Researcher: The target is the bacteriocin immunity protein from Leuconostoc holzapfelii.

Target sequence: MKRDENNLLSLLEKLPLNADERVLVDQAIFRLKVKNEAEDKVVRDLRVAFRSLALNQKLSAPGVKFFTQLEKPNFLQDNAMMWSFWLSQIN

Starting antibody Fv, with heavy (HC) and light (LC) chains each numbered sequentially: VH: QVQLQQSGSELVRPGASVKLSCKASGYEIEVGMIHWVKQRPGQGLEWIGTIFGFRGSAYYDEKFKNKATLTVDTSSSTAFMQLSSLTSEDSAVYFCTRTEVFEGGSDALDYWGQGTLVTVSA VL: QAVVTQESALTTSPGETVTLTCRSSTGAVITGNSVNWVQEKPDHFFTGLIGDTSNRLPGVPARFSGSLIGHKAALTITGAQTEDESVYFCALISLTNAVFGGGTKLTVL

Computed backbone of the complex, before any changes:
Amino acid sequence: MKRDENNLLSLLEKLPLNADERVLVDQAIFRLKVKNEAEDKVVRDLRVAFRSLALNQKLSAPGVKFFTQLEKPNFLQDNAMMWSFWLSQIN
Amino acid sequence: QVQLQQSGSELVRPGASVKLSCKASGYEIEVGMIHWVKQRPGQGLEWIGTIFGFRGSAYYDEKFKNKATLTVDTSSSTAFMQLSSLTSEDSAVYFCTRTEVFEGGSDALDYWGQGTLVTVSA
Amino acid sequence: QAVVTQESALTTSPGETVTLTCRSSTGAVITGNSVNWVQEKPDHFFTGLIGDTSNRLPGVPARFSGSLIGHKAALTITGAQTEDESVYFCALISLTNAVFGGGTKLTVL
């Protein structure tokens, strides 16, 4: 099992997001899955994109919760169990 | 160099359908959105809808959701718009334009196609 | 559904500063709205000028600037030139939606 990529991709696929948030996350999925870009680079860019949505008041309630996780310095070091727990809290 | 090249003019009869194309070059069509815009003579721009190249998911203005169908073929780097049940009100120039989100999320309509004239005539 | 309103026409002279405005039917254009400015030149030649309210796109002359003024979006042309005679559209956009204004015809005499 591809430990880090599978865990992050699974989280991104399952997020219950609005249309704008989904486009940004799906671009991140394309970069991870198709372009094989490094997770830390993709997550940094995704954080910037979600910060822009936050400033423009375009985040959904689940989007706010996801952005809160993105802002944590340890986001990529969380394991699959932690992310599954977060998904259960925002659905 | 980014370019959006649209298909040629269409002369069609009422009740018919037409499929317009927008070929993207100079970037990967998967990474952004292709928007479609209508301009009738003496009128401003009307946004029809947009399509995400990676997923093929389409989003429409309410006025056009039963008129326009957006698709994308990533293997040919081409977006399409089909207009159905044509009437004289569909006579217009139709443009494609893009937004590309690579880093930090951008909604700039930076490059535009040259437009396709559709004339609906009895 | 928002309606975006622009001046229908403005006249200026070479070397003058002119400001075009863009407002929403919902009252205010604020930081939460992403504003694009687009120029239409003759023969339906469209090009982007400003994205994300104030970001000048590559290749756009420095005399063009975008801003928010009094809850409206503004396009300012500092030192207008005769080739700036065009129709200018603003749009309130997101990744999955857009609403265009009616366009402002700028005449430079």

Modeller: Every structure and binding effect discussed here is predicted by computation, not measured.

Researcher: What does HC Glu28→Pro/Tyr59→Phe do?

Modeller: It is predicted to weaken binding greatly. In CDR-H1, proline cannot keep the glutamate's salt bridge to target Lys35. In CDR-H2, the ring lying against target Ala19 loses its hydroxyl. The variant cannot be placed reliably, so its contacts are unknown.

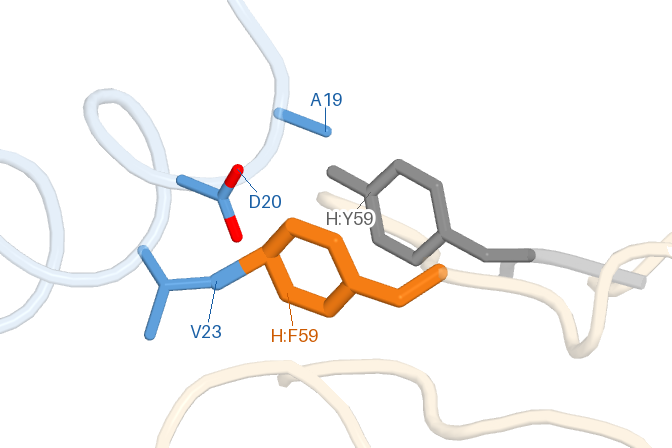
HC Tyr59→Phe, with the old side chain gray, the new one orange, and target Ala19, Asp20 and Val23 blue. The close-ups each come from a single predicted structure, whose polar contacts are dashed; some don't hold up in repeat predictions, and the text doesn't count them.

Researcher: And HC Arg55→Ser/Glu103→Tyr?

Modeller: That pair is expected to hurt badly. HC Arg55 in CDR-H2 forms salt bridges with target Glu13 and Asp26, while HC Glu103 in CDR-H3 has no stable partner. No dependable complex emerges, but losing the positive charge is a plausible cause.

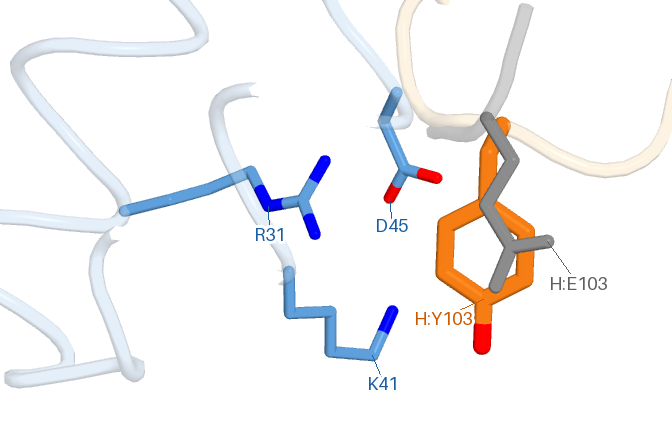
HC Glu103→Tyr, overlaid on the earlier pose, with target Arg31, Lys41 and Asp45.

Researcher: What about HC Phe54→Tyr/Val101→Asp with LC Gly32→Met?

Modeller: Binding is predicted to weaken sharply. HC Phe54 rests on target Asp26 and Phe30, HC Val101 meets target Gln27, and LC Gly32 grazes target Leu55 and Asn56. Added polarity or bulk may fit poorly, though the new arrangement is too uncertain to tell.

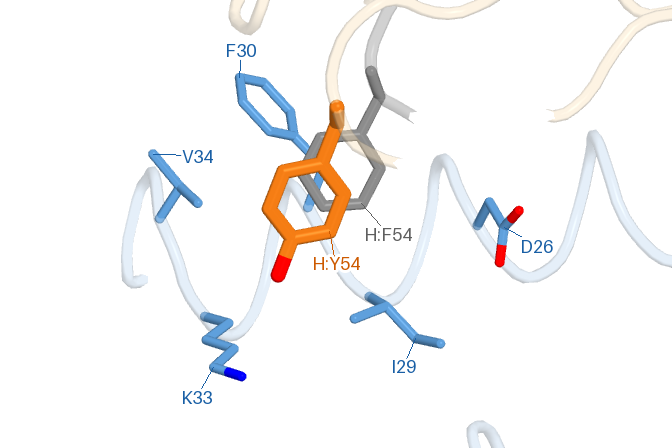
HC Phe54→Tyr with target Asp26, Ile29, Phe30 and Val34.

Researcher: How does HC Phe52→Leu/Gly104→Asn with LC Thr31→Ile fare?

Modeller: It is expected to hurt severely. HC Phe52 in CDR-H2 covers target Val23, Asp26 and Gln27, whereas the other two positions contribute little contact. That makes the lost ring a suspect, with no trustworthy structure to confirm it.

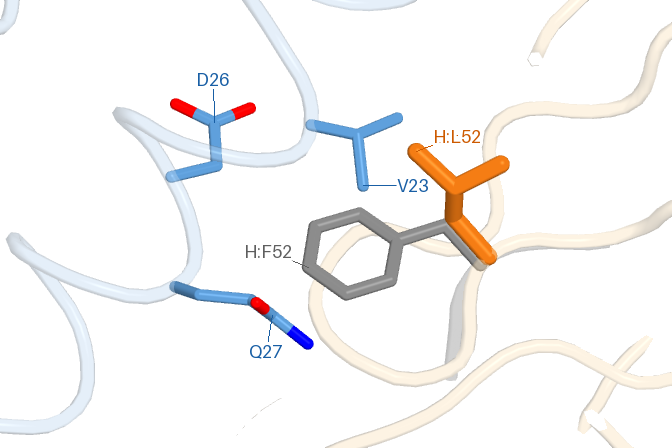
HC Phe52→Leu, overlaid on the earlier pose, with target Val23, Asp26 and Gln27.

Researcher: And HC Arg55→Met/Asp107→Met with LC Ser94→Val?

Modeller: Much weaker binding is predicted, with no clear placement. Methionine cannot replace the arginine's salt bridges, and valine lacks the hydroxyl of LC Ser94, which hydrogen-bonds to target Asp20. HC Asp107 has no consistent contact to lose.

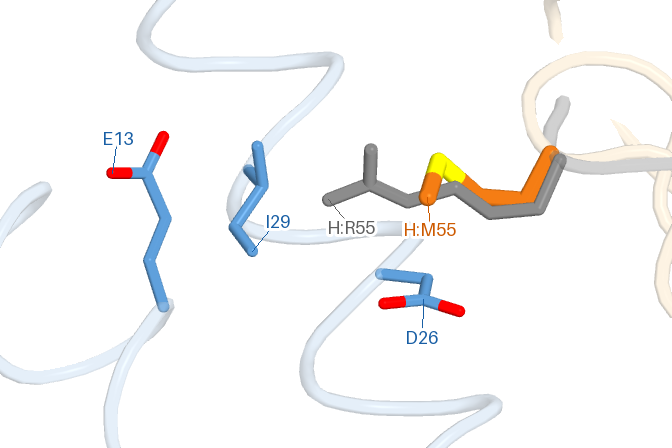
HC Arg55→Met with target Glu13, Asp26 and Ile29.

Researcher: What happens with HC Arg55→Leu/Gly105→Ala?

Modeller: This too is expected to hurt greatly. The bound geometry is unresolved, but leucine offers no charge to target Glu13 and Asp26. HC Gly105 makes no lasting contact, although replacing glycine could restrict CDR-H3.

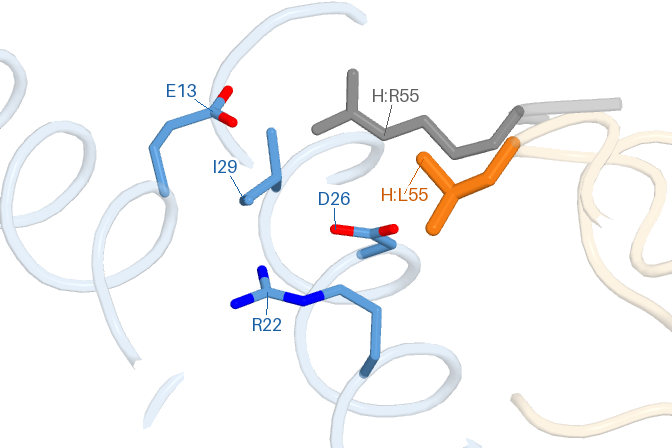
HC Arg55→Leu, overlaid on the earlier pose, with target Glu13, Arg22 and Asp26.

Researcher: What about HC Phe52→Leu/Tyr59→Phe/Glu103→Leu?

Modeller: Predicted binding is about unchanged, so the starting design stays. HC Leu52 keeps only target Val23, while HC Phe59 touches target Ala19 and Val23. HC Leu103 newly nestles against target Gln27, Ala28, Asp45 and Leu46, with a backbone hydrogen bond to Arg31. Those gains may offset the reduced packing at HC position 52.

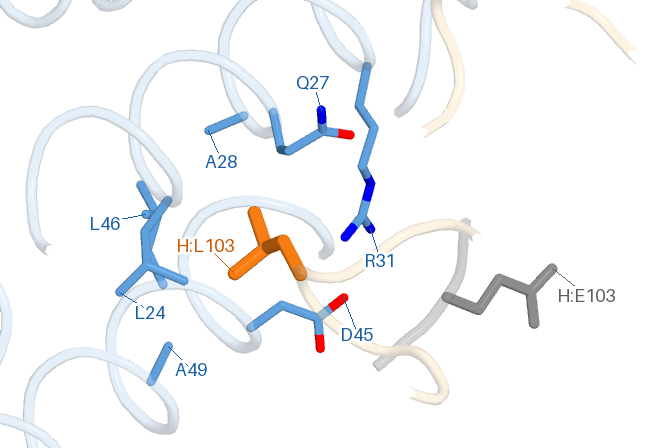
HC Glu103→Leu, with the old binder overlaid on the new pose, near target Gln27, Ala28, Arg31, Asp45 and Leu46.

Researcher: And LC Leu95→Pro/Thr96→Ser?

Modeller: These edits are predicted to strengthen binding, and both carry forward. In CDR-L3, proline keeps the leucine's contacts with target Asp20, Val23 and Leu24. Serine still meets target Ala19 and hydrogen-bonds to Asp20, now packing against it too. HC Phe54 gains target Val34, though some other HC contacts lapse. Proline may steady the loop, but neither edit is tested alone.

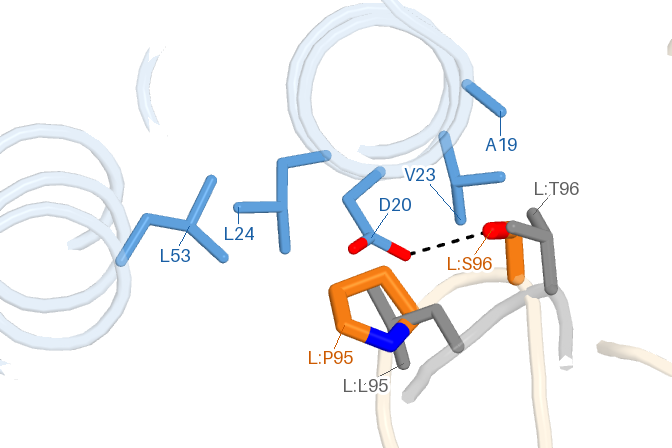
LC Leu95→Pro/Thr96→Ser with target Ala19, Asp20, Val23 and Leu24.

Researcher: What does HC Tyr59→Phe with LC Gly32→Tyr/Pro95→Tyr do?

Modeller: Compared with the best design so far, it is expected to hurt. LC position 32, in CDR-L1, loses the backbone hydrogen bond it now makes to target Asn56. LC Tyr95 trades target Asp20 and Val23 for Val48 and Ala49, and HC Phe59 loses target Ala19. The binder shifts, perhaps to accommodate the larger rings, and HC Arg55 loses its salt bridge to target Asp26.

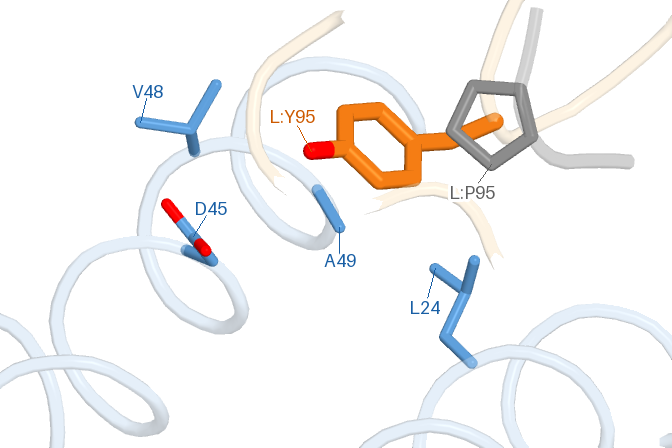
LC Pro95→Tyr, with the old binder overlaid on the new pose, near target Leu24, Val48 and Ala49.

Researcher: How about HC Arg55→Ser/Phe102→Leu?

Modeller: Binding is predicted to weaken. Serine merely brushes target Asp26, leaving neither salt bridge, and leucine loses the phenylalanine's faint contact with target Arg31. This again suggests that the acidic patch needs a positive partner.

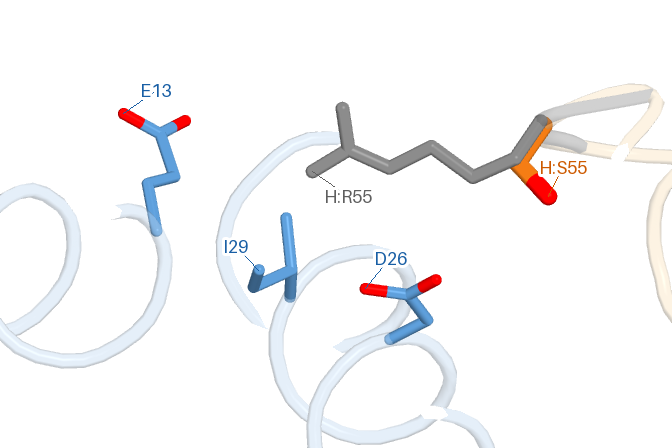
HC Arg55→Ser with target Glu13, Asp26 and Ile29.

Researcher: And HC Val101→Thr with LC Pro95→Gln?

Modeller: That variant is expected to hurt. Threonine loses the valine's packing against target Gln27 and Arg31. Glutamine reaches target Gln27 but leaves Asp20 and Val23. The binder moves, and LC Ser96 loses its backbone hydrogen bond to target Asp20. Both edited sites may prefer nonpolar side chains.

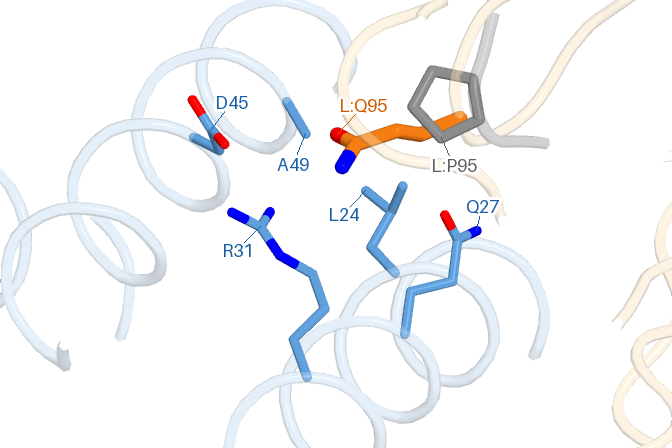
LC Pro95→Gln, with the old binder overlaid on the new pose, near target Leu24 and Gln27.

Researcher: What about HC Phe52→Ile/Phe54→Ser?

Modeller: It is predicted to weaken binding substantially. Isoleucine touches target Val23 instead of Asp26 and Gln27. Serine keeps target Phe30 but gives up Ile29 and Val34, and neighbouring HC Arg55 loses its salt bridge to target Glu13. The two rings probably cover this helix better than smaller groups can.

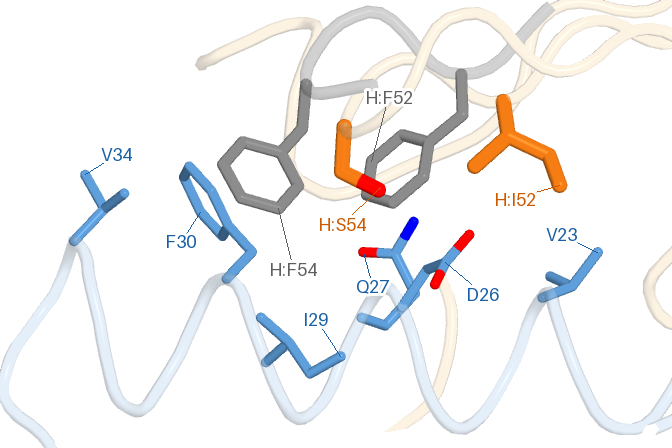
HC Phe52→Ile/Phe54→Ser with target Val23, Asp26, Gln27, Ile29, Phe30 and Val34.

Researcher: How does HC Val31→Asp/Met33→Phe fare?

Modeller: This CDR-H1 pair is expected to help, and joins the best design so far. Aspartate stays against target Phe30 and adds a salt bridge to Lys35. Phenylalanine extends the methionine's contact with target Val23 to Gln27, while HC Phe52 gains target Phe30. Charge pairing and broader packing could both contribute.

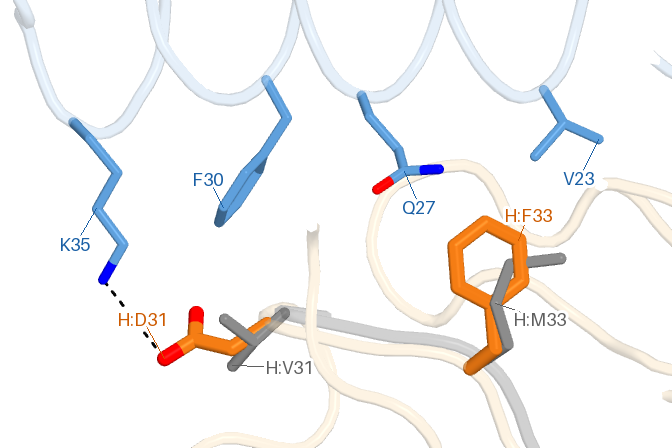
HC Val31→Asp/Met33→Phe with target Val23, Gln27, Phe30 and Lys35.

Researcher: And HC Val101→Phe/Phe102→Tyr?

Modeller: Far weaker binding is predicted. HC Val101 fits against target Gln27, Phe30 and Arg31, but phenylalanine retains only Gln27, suggesting it is too bulky. HC position 102 exchanges glancing contacts with target Gln27 and Arg31 for similarly faint ones with Phe30 and Lys35.

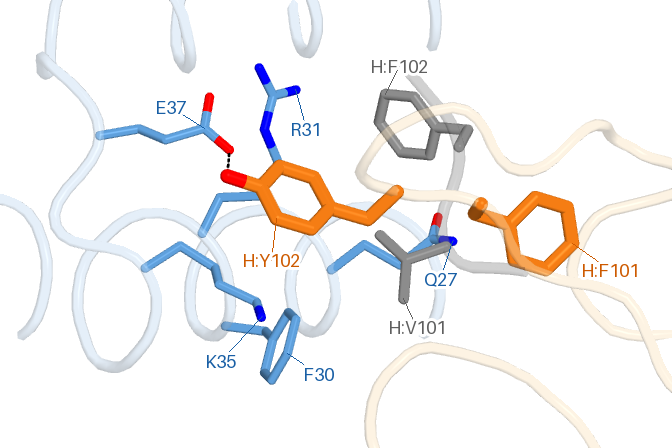
HC Val101→Phe/Phe102→Tyr, with the old binder overlaid on the new pose, near target Gln27, Phe30, Arg31 and Lys35.

Researcher: What does HC Phe52→Ile/Phe102→Tyr do?

Modeller: It is expected to hurt heavily. It removes the ring spanning target Asp26, Gln27 and Phe30, and adds a hydroxyl in CDR-H3. Without a reliable model of this complex, either edit could be responsible.

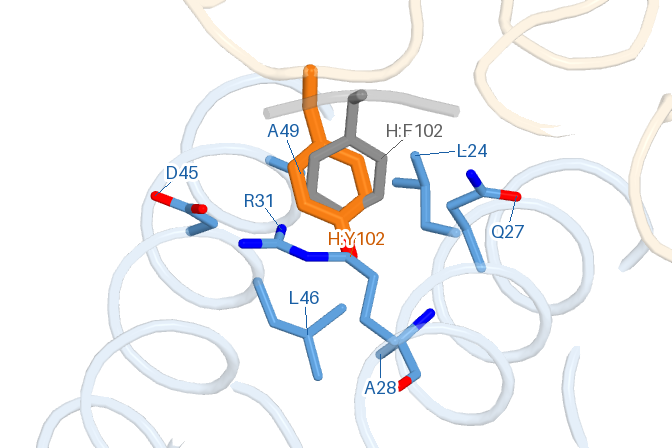
HC Phe102→Tyr with target Leu24, Gln27, Arg31, Asp45 and Leu46.

Researcher: How about LC Asn33→Val/Ser94→Thr?

Modeller: The pair is predicted to weaken binding. The asparagine skims target Asn56 and the serine skims target Asp20 and Lys58, while neither replacement holds a contact. LC Gly32 also loses its hydrogen bond to target Asn56, LC Pro95 leaves target Asp20, and HC Arg55 loses its bridge to target Asp26. These branched side chains may disturb how the loops sit.

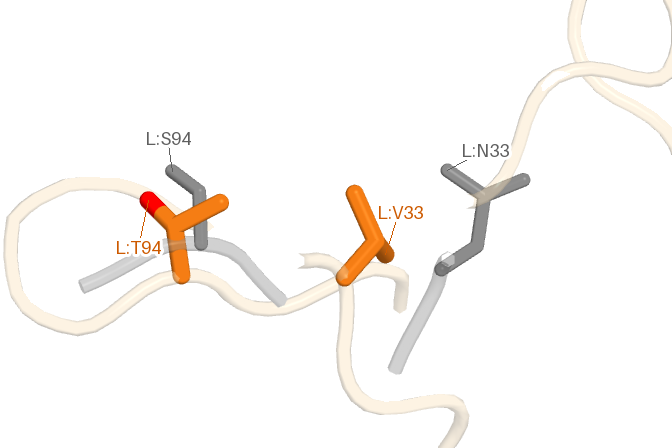
LC Asn33→Val/Ser94→Thr, with the old binder overlaid on the new pose and no target residue near enough to draw.

Researcher: And HC Phe52→Leu with LC Asn33→Val?

Modeller: Together they are expected to hurt greatly. Leucine keeps target Asp26 but loses Gln27 and Phe30, and valine again misses target Asn56. A new backbone hydrogen bond from LC Gly32 to target Ser52 apparently cannot compensate.

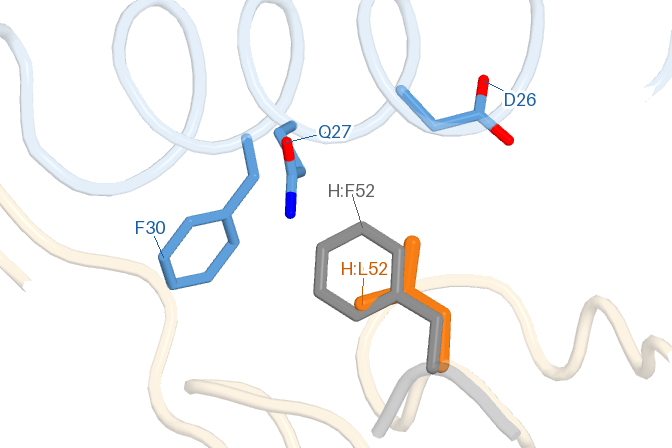
HC Phe52→Leu with target Asp26, Gln27 and Phe30.

Researcher: What about HC Glu100→Pro/Ser106→Asn with LC Ile93→Leu?

Modeller: These edits are predicted to strengthen binding, and all are kept. None of the old residues, in CDR-H3 and CDR-L3, holds a target contact, and among the new ones only proline grazes target Gln27. Their contacts do not explain the gain, though an effect on loop shape is possible.

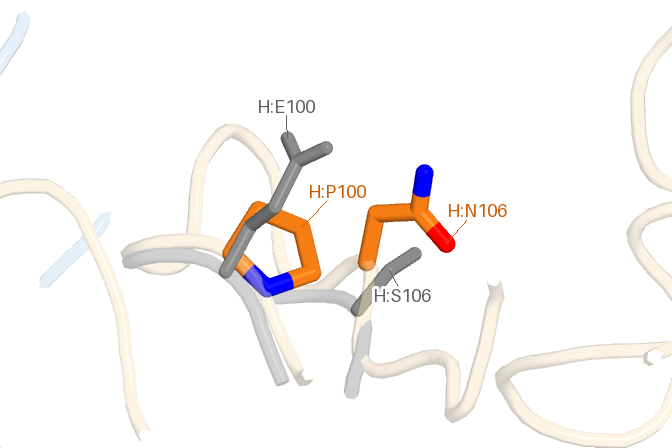
HC Glu100→Pro/Ser106→Asn, with no target residue near enough to draw.

Researcher: Which design is best overall?

Modeller: The one combining HC Val31→Asp/Met33→Phe/Glu100→Pro/Ser106→Asn with LC Ile93→Leu/Leu95→Pro/Thr96→Ser. It is predicted to bind far more strongly than the starting design, and its interface is modelled with confidence.

Its sequence: VH: QVQLQQSGSELVRPGASVKLSCKASGYEIEDGFIHWVKQRPGQGLEWIGTIFGFRGSAYYDEKFKNKATLTVDTSSSTAFMQLSSLTSEDSAVYFCTRTPVFEGGNDALDYWGQGTLVTVSA VL: QAVVTQESALTTSPGETVTLTCRSSTGAVITGNSVNWVQEKPDHFFTGLIGDTSNRLPGVPARFSGSLIGHKAALTITGAQTEDESVYFCALLSPSNAVFGGGTKLTVL

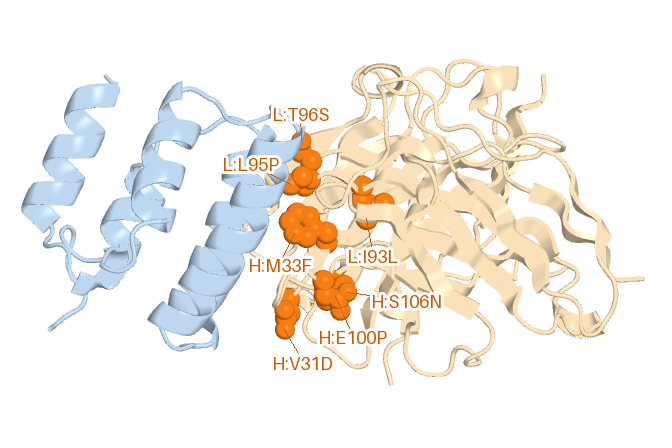
The whole final complex, with the target pale blue, the binder pale orange and side chains that differ from the start as orange spheres.

Researcher: So what does this target want from a binder?

Modeller: The predictions favor aromatic cover along the target helix from Ala19 to Val34, supplied by HC Phe33, Phe52, Phe54 and Tyr59. They also favor compact nonpolar residues: HC Val101 against target Gln27, Phe30 and Arg31, and LC Pro95 against target Asp20, Val23, Leu24 and Leu53. In the final model, HC Phe102 also lies against target Leu24, Gln27, Asp45 and Leu46.

Complementary charges surround this packing. HC Arg55 pairs with target Glu13 and Asp26, HC Asp31 with target Lys35, and HC Glu103 with target Lys41. Small or polar residues provide hydrogen bonds, from LC Ser96 to target Asp20 and from LC Gly32 and Asn33 to target Asn56.

The predictions argue against removing the charge at HC position 55, shrinking the rings at HC 52 and 54, putting bulky or polar groups at HC 101 or LC 95, enlarging LC Gly32, or placing valine-like branching at LC 33 and 94. Because every variant combines edits, these preferences for individual positions remain inferences.